# Mutating a minibinder against an adenine-specific DNA methyltransferase

The target is a site-specific DNA-methyltransferase (adenine-specific) from an unclassified Cenarchaeum.

Target sequence, possibly a single domain: MVWNLTAIINRYDWRRRSTDILRSLYGHFIPGKHRRSFGEYYTPDWLAEHICYKIISERYIKTQLNRFRNGEAVSGVLDPFCGSGTFLVHAIGRISNSKALSEARLSERQRVDFISSMIYGMDIHPVAVEMARANVRRLLPSADQINVYQGDSLLISRSDSSVLSVGGENMFLESPGGRKLIIPKSFLKTNDNIRAFVESAKDGAKFPPGLDTGLNMDESDTVKQAHYIMTDIIKEEQNGIWYWYIVNQAAPILLKEKKVGRIVSNPPWVALQEIQVATRKAEITSMAKSMGLYVGRVVAGKLDVAMLAMARSTGLYLDGNRTGWVLPQGAMTGAGNWEKLTKLYEGRMTEMWDLGRLV

Starting binder sequence: SNSSADFSNDTFRLLAAMFRRVAEILEKHNDESDPDEILEEMRKAFRKEASKFDVPKELFEEIEKKALEIIKKHWQ

Here is the predicted structure of the unmutated complex.
């Protein structure tokens, strides 16, 4: 019997070299010690692959593919704490290698468009986001859009406040220079709108004709005023970051409104007491209190954000019935805050693996 | 020190921009491209990005030198 199958696949991919280069840069400039201070822990590829296989079922892929082929919106898969994109890579692999896609007669363009529409990532760390985007781009080189964004999945923008959304939902942004912009959420439906908005403002040009197509009069007036303010900001500040600044501030709001059918993630593993930015610690503490998960200062100091991240993300982004999480061992062992959360999810948890300590 | 523990938010934003430029530049090239030409293209791109962020010149120069050194090792 001749077995040559295991020798086959890792031989060469010249684009693997670019991913290896980026990984080397990331490891040097954002070392594991620094990542762990943010609560970020490495997820082994075999674990991410297994979770993606279990959570992103063949039935789910087939249902979403049928919606895509009928011109309907797909629900997709989100990692709201994606880091360098390990879960995104394995989610793409799971979908790509599914029976549904192997049996479909999709063109390469249709396959890339479908998979790109299924995959969403967010992370608060800007370097991690660029790494994740590069990892996704390697697997989807012809994709028109990569849905990986820098954003705070836990602390949604203050522009989501109902006090600020009189008459219609707006996103409120503050530039690094302290200038305030008001942009209708309806304008943020496509990244092409945002790109045209920023590029036209770069040259001091008038608001492009037709860019307000589909907006009502109030929305049109609002976005035109924002464009005028943007021309002023660009004259005073570097304009190279404004497209991504706007898109990244919008991402948590858009995902909250869109929803996804599946979430897979390794959320931040950080004790509340170890969060070094005082304003961020205070905001997370306030959120935990509003969710009824705060049990007192001594116990709360040892609270791992991971369970809070799971509960918050599920509540904000999920319109589906499966999520997969990598959690610290103490998350489910009955510490006060975790006991309350365990009771909330009682009967909904179908599988728990005790893998011991992850490295 | 060039440890990320000491980096400002603008330093992280510069790093993110540098990562983006590396990915873009490598995507345009292949196995037949001259590594020295790729490295020079990256150096020019890094300097252009650095002008957009509030990062001390000495810190940027350390980051640039180390980044290019790491990248170059992948061609040896």

All structures and binding changes described here are computed predictions, not measurements.

(1) The first mutant changes Arg13 to Asn in the binder's first helix. Basically, this pushes predicted binding upward. Arg13 has no consistent partner on the target, and Asn13 only grazes the target's Pro126, so the contacts do little to explain the gain. A long, charged side chain with nothing to pair with may simply suit this spot less than a short, neutral one. The mutant becomes the incumbent, the best design so far and the one on which the next mutation is made.

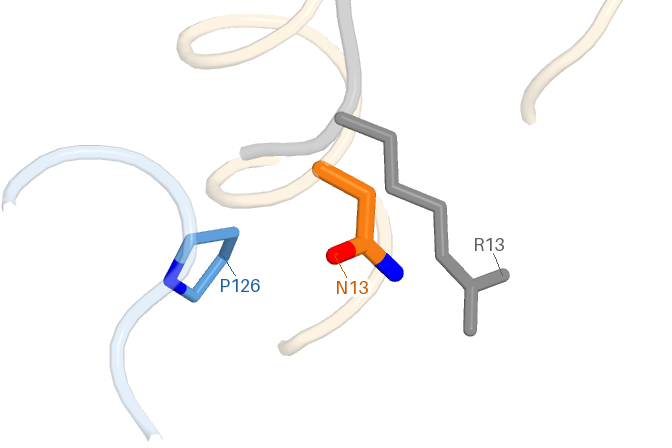
Arg13 to Asn, with the old side chain in gray, the new one in orange and the target's Pro126 in blue. The close-ups each come from a single predicted structure, whose polar contacts are dashed; only those that persist from model to model count as bonds in the text.

(2) Lys66 to Leu, in the binder's third helix, is worth a look because it severely impairs predicted binding. Lys66 lies against the target's His28 and Phe29, whereas leucine keeps only Phe29. A branched hydrocarbon can cover a phenyl ring, but the histidine probably prefers a side chain with more reach and a polar tip. The incumbent keeps Lys66.

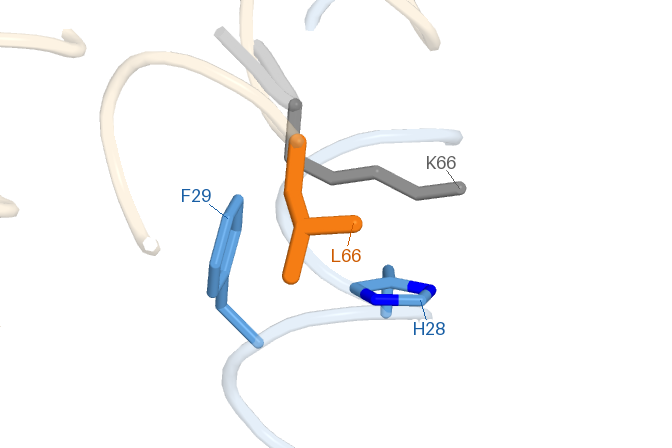
Lys66 to Leu, beside the target's His28 and Phe29.

(3) Judged against the incumbent, Arg20 to Gly in the binder's first helix confers greatly diminished predicted binding. Arg20 rests against the target's Glu130 and Trp244, an acid and an aromatic ring that both suit its flat, positively charged end. The mutant cannot be placed reliably on the target, so there are no new contacts to read. Glycine removes the side chain and also tends to loosen helices, and either effect could contribute. Arg20 stays.

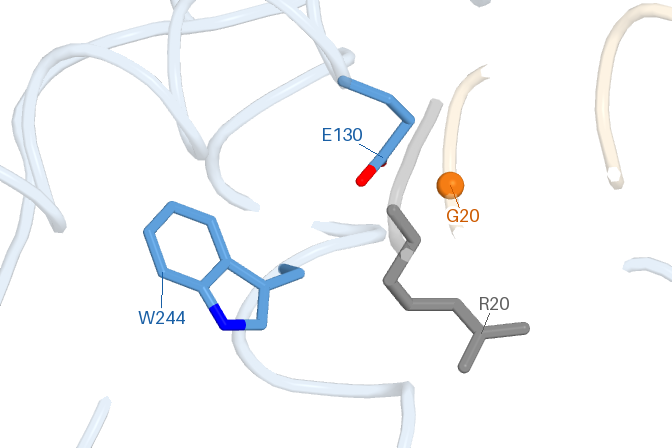
Arg20 to Gly, with the target's Glu130 and Trp244.

(4) This mutant combines Ala5 to Met, in the binder's opening loop, with Phe12 to Ser, in its first helix. Basically, the pair pushes modelled binding downward. Ala5 brushes the target's His34, while Met5 finds no lasting contact. Phe12 fits against the target's Ile30, His34 and His125, but the small, polar serine only skims Pro126 and Val127. Elsewhere, binder Ser4 loses its hydrogen bond to the backbone of target Phe29, and binder Phe19 leaves target Leu22, although binder Asp31 settles against target Trp14. Losing the aromatic ring is a plausible cause, but neither mutation is tested alone. Both are dropped.

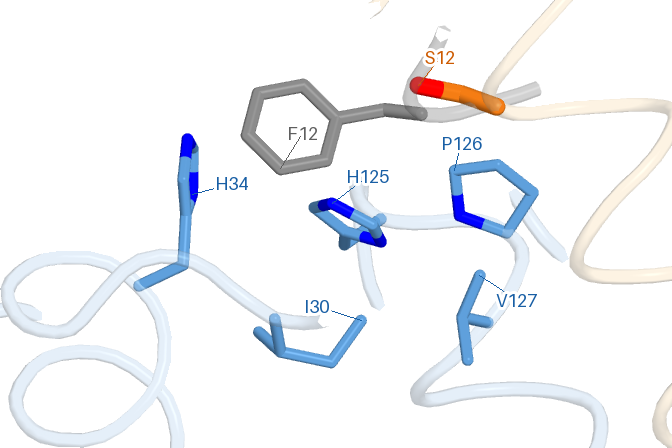
Phe12 to Ser, among the target's Ile30, His34, His125, Pro126 and Val127.

(5) Ala67 to Phe, in the binder's third helix, deserves a look because it impairs predicted binding. Alanine touches the target's Phe29, and phenylalanine reaches Leu25 as well. Binder Phe53 gains target Ile241, while binder Ala23 takes over from Phe19 against target Leu22. These shifts suggest that the large ring nudges the helices out of their preferred fit, so added contacts need not mean a better interface. Ala67 stays.

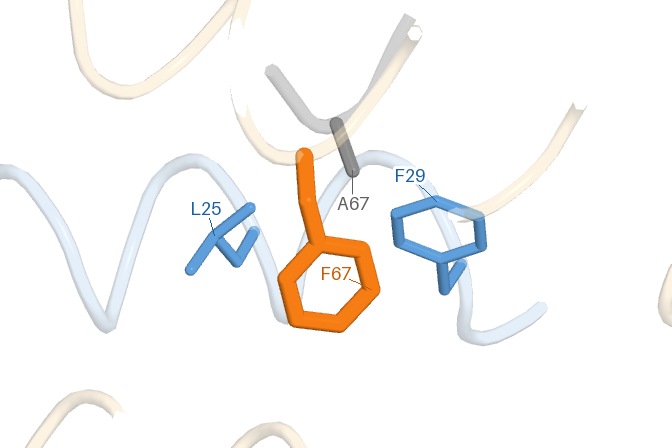
Ala67 to Phe, beside the target's Leu25 and Phe29.

(6) Compared with the incumbent, Arg20 to Lys in the binder's first helix gives far weaker predicted binding. Where arginine meets the target's Glu130 and Trp244, the lysine mutant yields no trustworthy bound arrangement. Lysine keeps the positive charge and is comfortable in a helix, so those properties appear insufficient. The likely requirement is arginine's guanidinium group, which can offer paired hydrogen bonds to a carboxylate and a broad face to a ring. The incumbent stands.

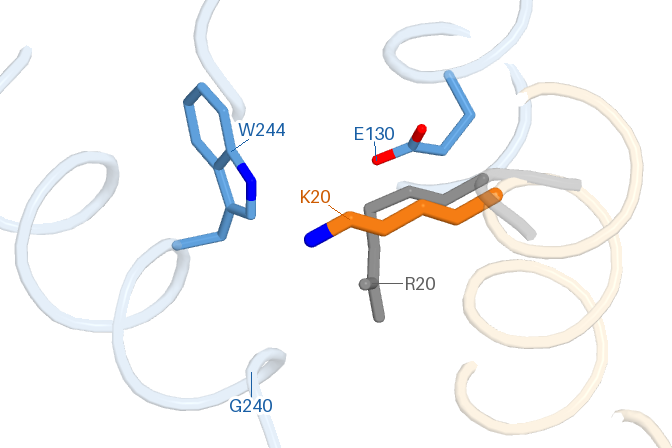
Arg20 to Lys, with the target's Glu130, Gly240 and Trp244.

(7) Basically, Ser4 to Asn in the binder's opening loop leaves predicted binding about where it is. Ser4 hydrogen-bonds to the backbone of the target's Phe29 and touches Ile30 and His34, while asparagine holds no stable contact. The contacts alone would suggest a loss, so perhaps these interactions, made from a potentially mobile chain end, contribute little. The mutation is not kept.

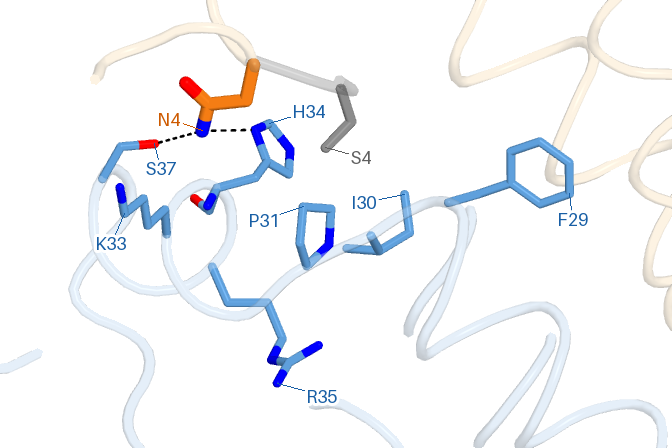
Ser4 to Asn, near target residues including Phe29, Ile30 and His34.

(8) Asp31 to Pro, in the loop after the binder's first helix, merits attention because it improves computed binding. Aspartate makes only glancing contact with the target's Asn10 and Trp14, whereas proline sits against Trp14. The backbone of binder Ser4 also gains a hydrogen bond to target His34. Proline's nonpolar ring probably suits the face of a tryptophan better than a carboxylate does, and it may stiffen the loop too. This mutant, carrying Asn13 and Pro31, becomes the incumbent.

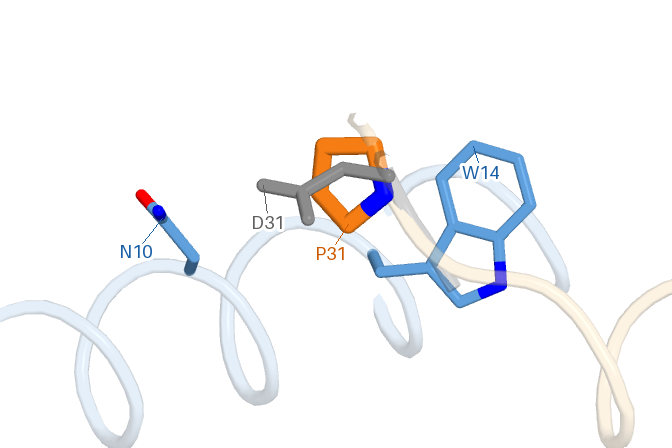
Asp31 to Pro, beside the target's Asn10 and Trp14.

(9) Judged against the incumbent, Lys66 to Glu in the binder's third helix confers essentially no change in predicted binding. Glutamate keeps the contacts with the target's His28 and Phe29 and adds a hydrogen bond to His28, while the backbone of binder Ser4 loses its bond to target His34. Since either charge serves and leucine does not, the position seems to need a polar-tipped side chain that spans both target residues. The incumbent is unchanged.

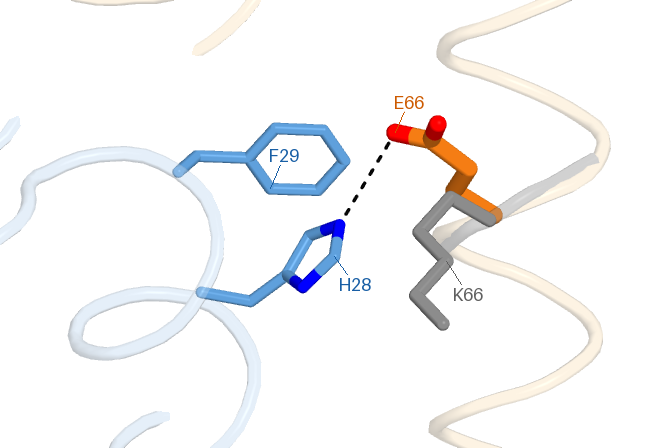
Lys66 to Glu, with the target's His28 and Phe29.

(10) In short, Phe19 to Ile in the binder's first helix moves predicted binding neither up nor down. Phenylalanine covers a hydrophobic patch formed by the target's Leu22, Leu25, Tyr26 and Val127, while isoleucine meets Leu25 and Glu130. Binder Ala23 picks up target Leu22, which may offset the smaller side chain, and the backbone bond from binder Ser4 to target His34 disappears. Phe19 is retained.

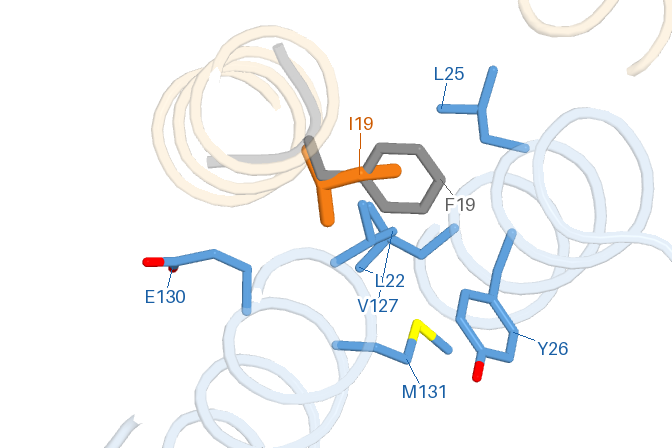
Phe19 to Ile, among target residues including Leu22, Leu25, Tyr26, Val127 and Glu130.

(11) Phe7 to Gln, in the binder's opening loop, is worth a look because it weakens modelled binding. Phe7 only grazes the target's Phe29, and glutamine has no regular partner. However, binder Ser4 loses its hydrogen bonds to the target's Phe29 backbone and His34. Because replacing Ser4 itself costs little, those losses may be symptoms of a wider change in a loop that the phenyl ring helps organize. Phe7 stays.

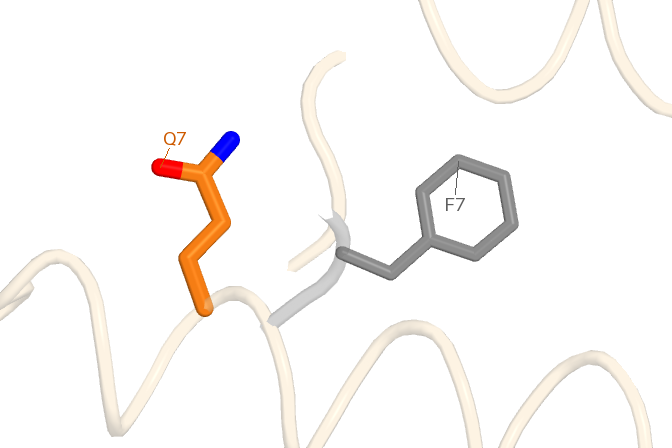
Phe7 to Gln, with the old binder laid onto the new pose and no target residue close enough to draw.

(12) This mutant pairs Asn2 to Val, in the binder's opening loop, with Lys66 to Glu, in its third helix. Judged against the incumbent, it confers improved predicted binding. Asn2 has no persistent contact, whereas valine sets a nonpolar side chain against the target's Phe29. Glu66 again preserves lysine's contacts with target His28 and Phe29 and hydrogen-bonds to His28. Since Glu66 alone makes little difference in the same background, the gain probably comes from Val2, by itself or in cooperation with Glu66. Both mutations pass into the new incumbent.

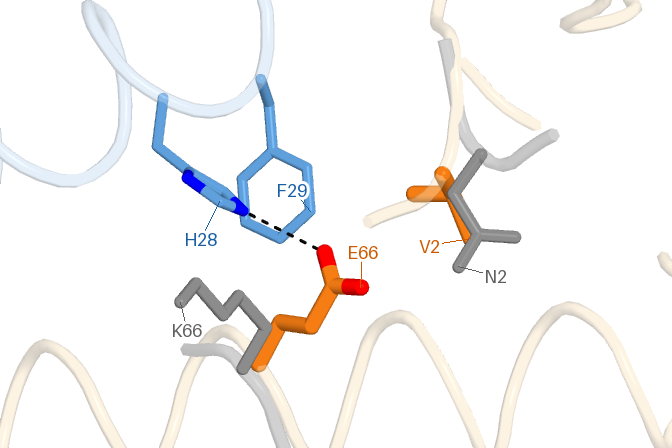
Asn2 to Val and Lys66 to Glu, with the target's His28 and Phe29.

(13) Asn13 to Gln and Phe19 to Ile come together in the binder's first helix. Basically, they leave predicted binding level. Asn13 only brushes the target's Pro126 and Gln150, while the longer glutamine rests on Pro126 and hydrogen-bonds to Gln150. Isoleucine gives up phenylalanine's contacts with target Leu22, Leu25, Tyr26 and Val127, keeping just Glu130. Meanwhile binder Leu15, Val22 and Ala23 gain target Ile30, Leu25 and Leu22, respectively. The neighbors may be compensating for the missing ring, and the added hydrogen bond brings no evident net benefit. Neither mutation is carried forward.

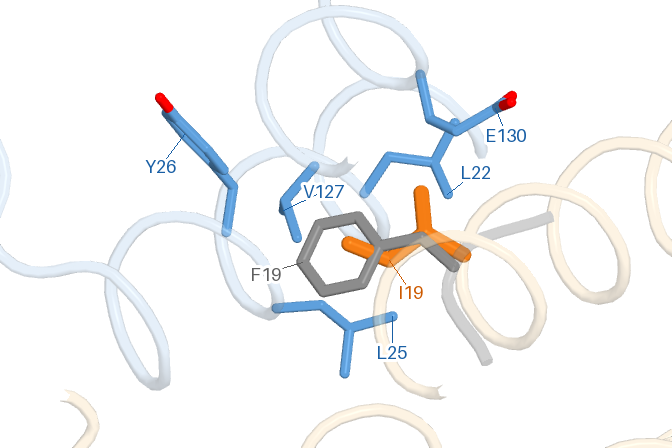
Phe19 to Ile, with the target's Leu22, Leu25, Tyr26, Val127 and Glu130.

(14) Ala16 to Tyr, in the binder's first helix, is instructive because it sharply impairs predicted binding. Alanine's methyl group tucks against the target's Pro126 and Val127, and with tyrosine no dependable placement of the binder emerges. The helix probably passes too close to the target here to admit a bulky ring. Ala16 stays.

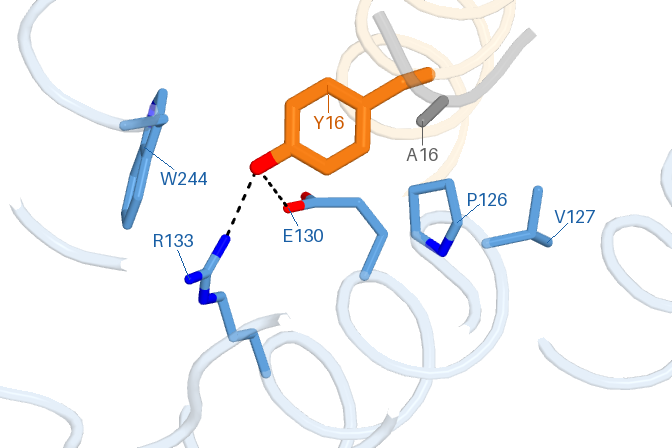
Ala16 to Tyr, among the target's Pro126, Val127, Glu130, Arg133 and Trp244.

(15) Set against the incumbent, Ile70 to Asn in the binder's third helix confers much poorer predicted binding. Isoleucine nestles against the target's Ser24, Leu25 and His28, while the mutant's position on the target is too uncertain to interpret. Asparagine likely removes hydrophobic packing and puts an amide where its hydrogen bonds are hard to satisfy. Ile70 is retained.

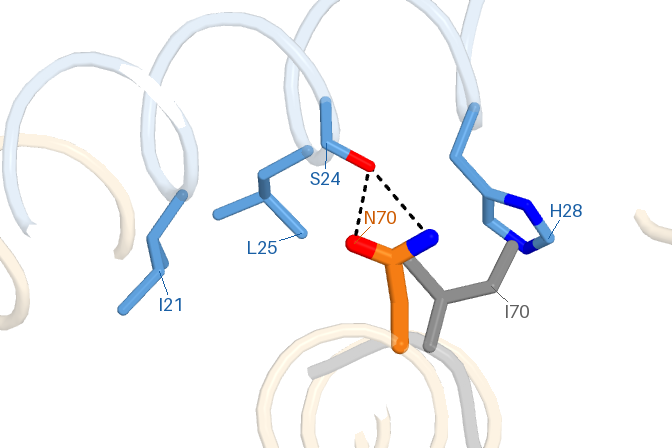
Ile70 to Asn, beside the target's Ile21, Ser24, Leu25 and His28.

The best design overall is mutant 12, which is predicted to bind far better than the start. It carries Asn2 to Val, Arg13 to Asn, Asp31 to Pro and Lys66 to Glu.

Final binder sequence: SVSSADFSNDTFNLLAAMFRRVAEILEKHNPESDPDEILEEMRKAFRKEASKFDVPKELFEEIEKEALEIIKKHWQ

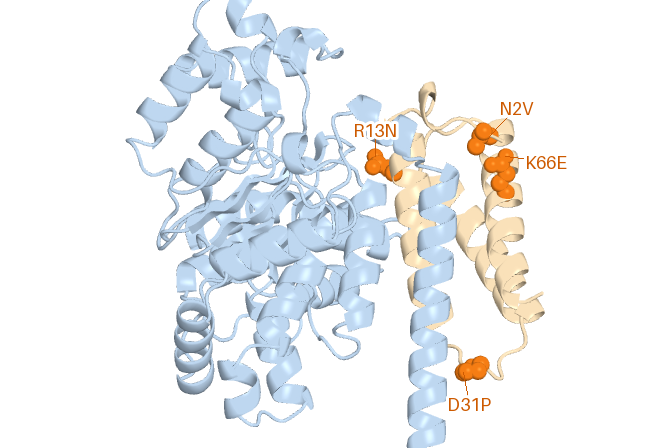
The whole final complex, with the target in pale blue, the binder in pale orange and the side chains that differ from the start as orange spheres.

For this target, the predictions favor a largely hydrophobic face built from the binder's first and third helices. Binder Phe12 meets target Ile30 and His125, Phe19 covers the patch around target Leu22 and Leu25, and Ile70 lies against target Ser24, Leu25 and His28. Position 19 also tolerates isoleucine, while binder positions 16 and 67 do better with alanine than with the aromatic rings tried there. Among the binder's polar positions, 20 calls for arginine, which forms a salt bridge with target Glu130 beside Trp244, and 66 accepts lysine or glutamate against target His28 and Phe29.

Around that core, the predictions favor a neutral amide at binder position 13, proline at 31 against target Trp14, valine at 2 against target Phe29 (tested only alongside Glu66), and keeping Phe7 in the opening loop. They argue against replacing Arg20, even with lysine, crowding the alanine sites, putting leucine at 66, or introducing polar side chains at 70, 7 and probably 12.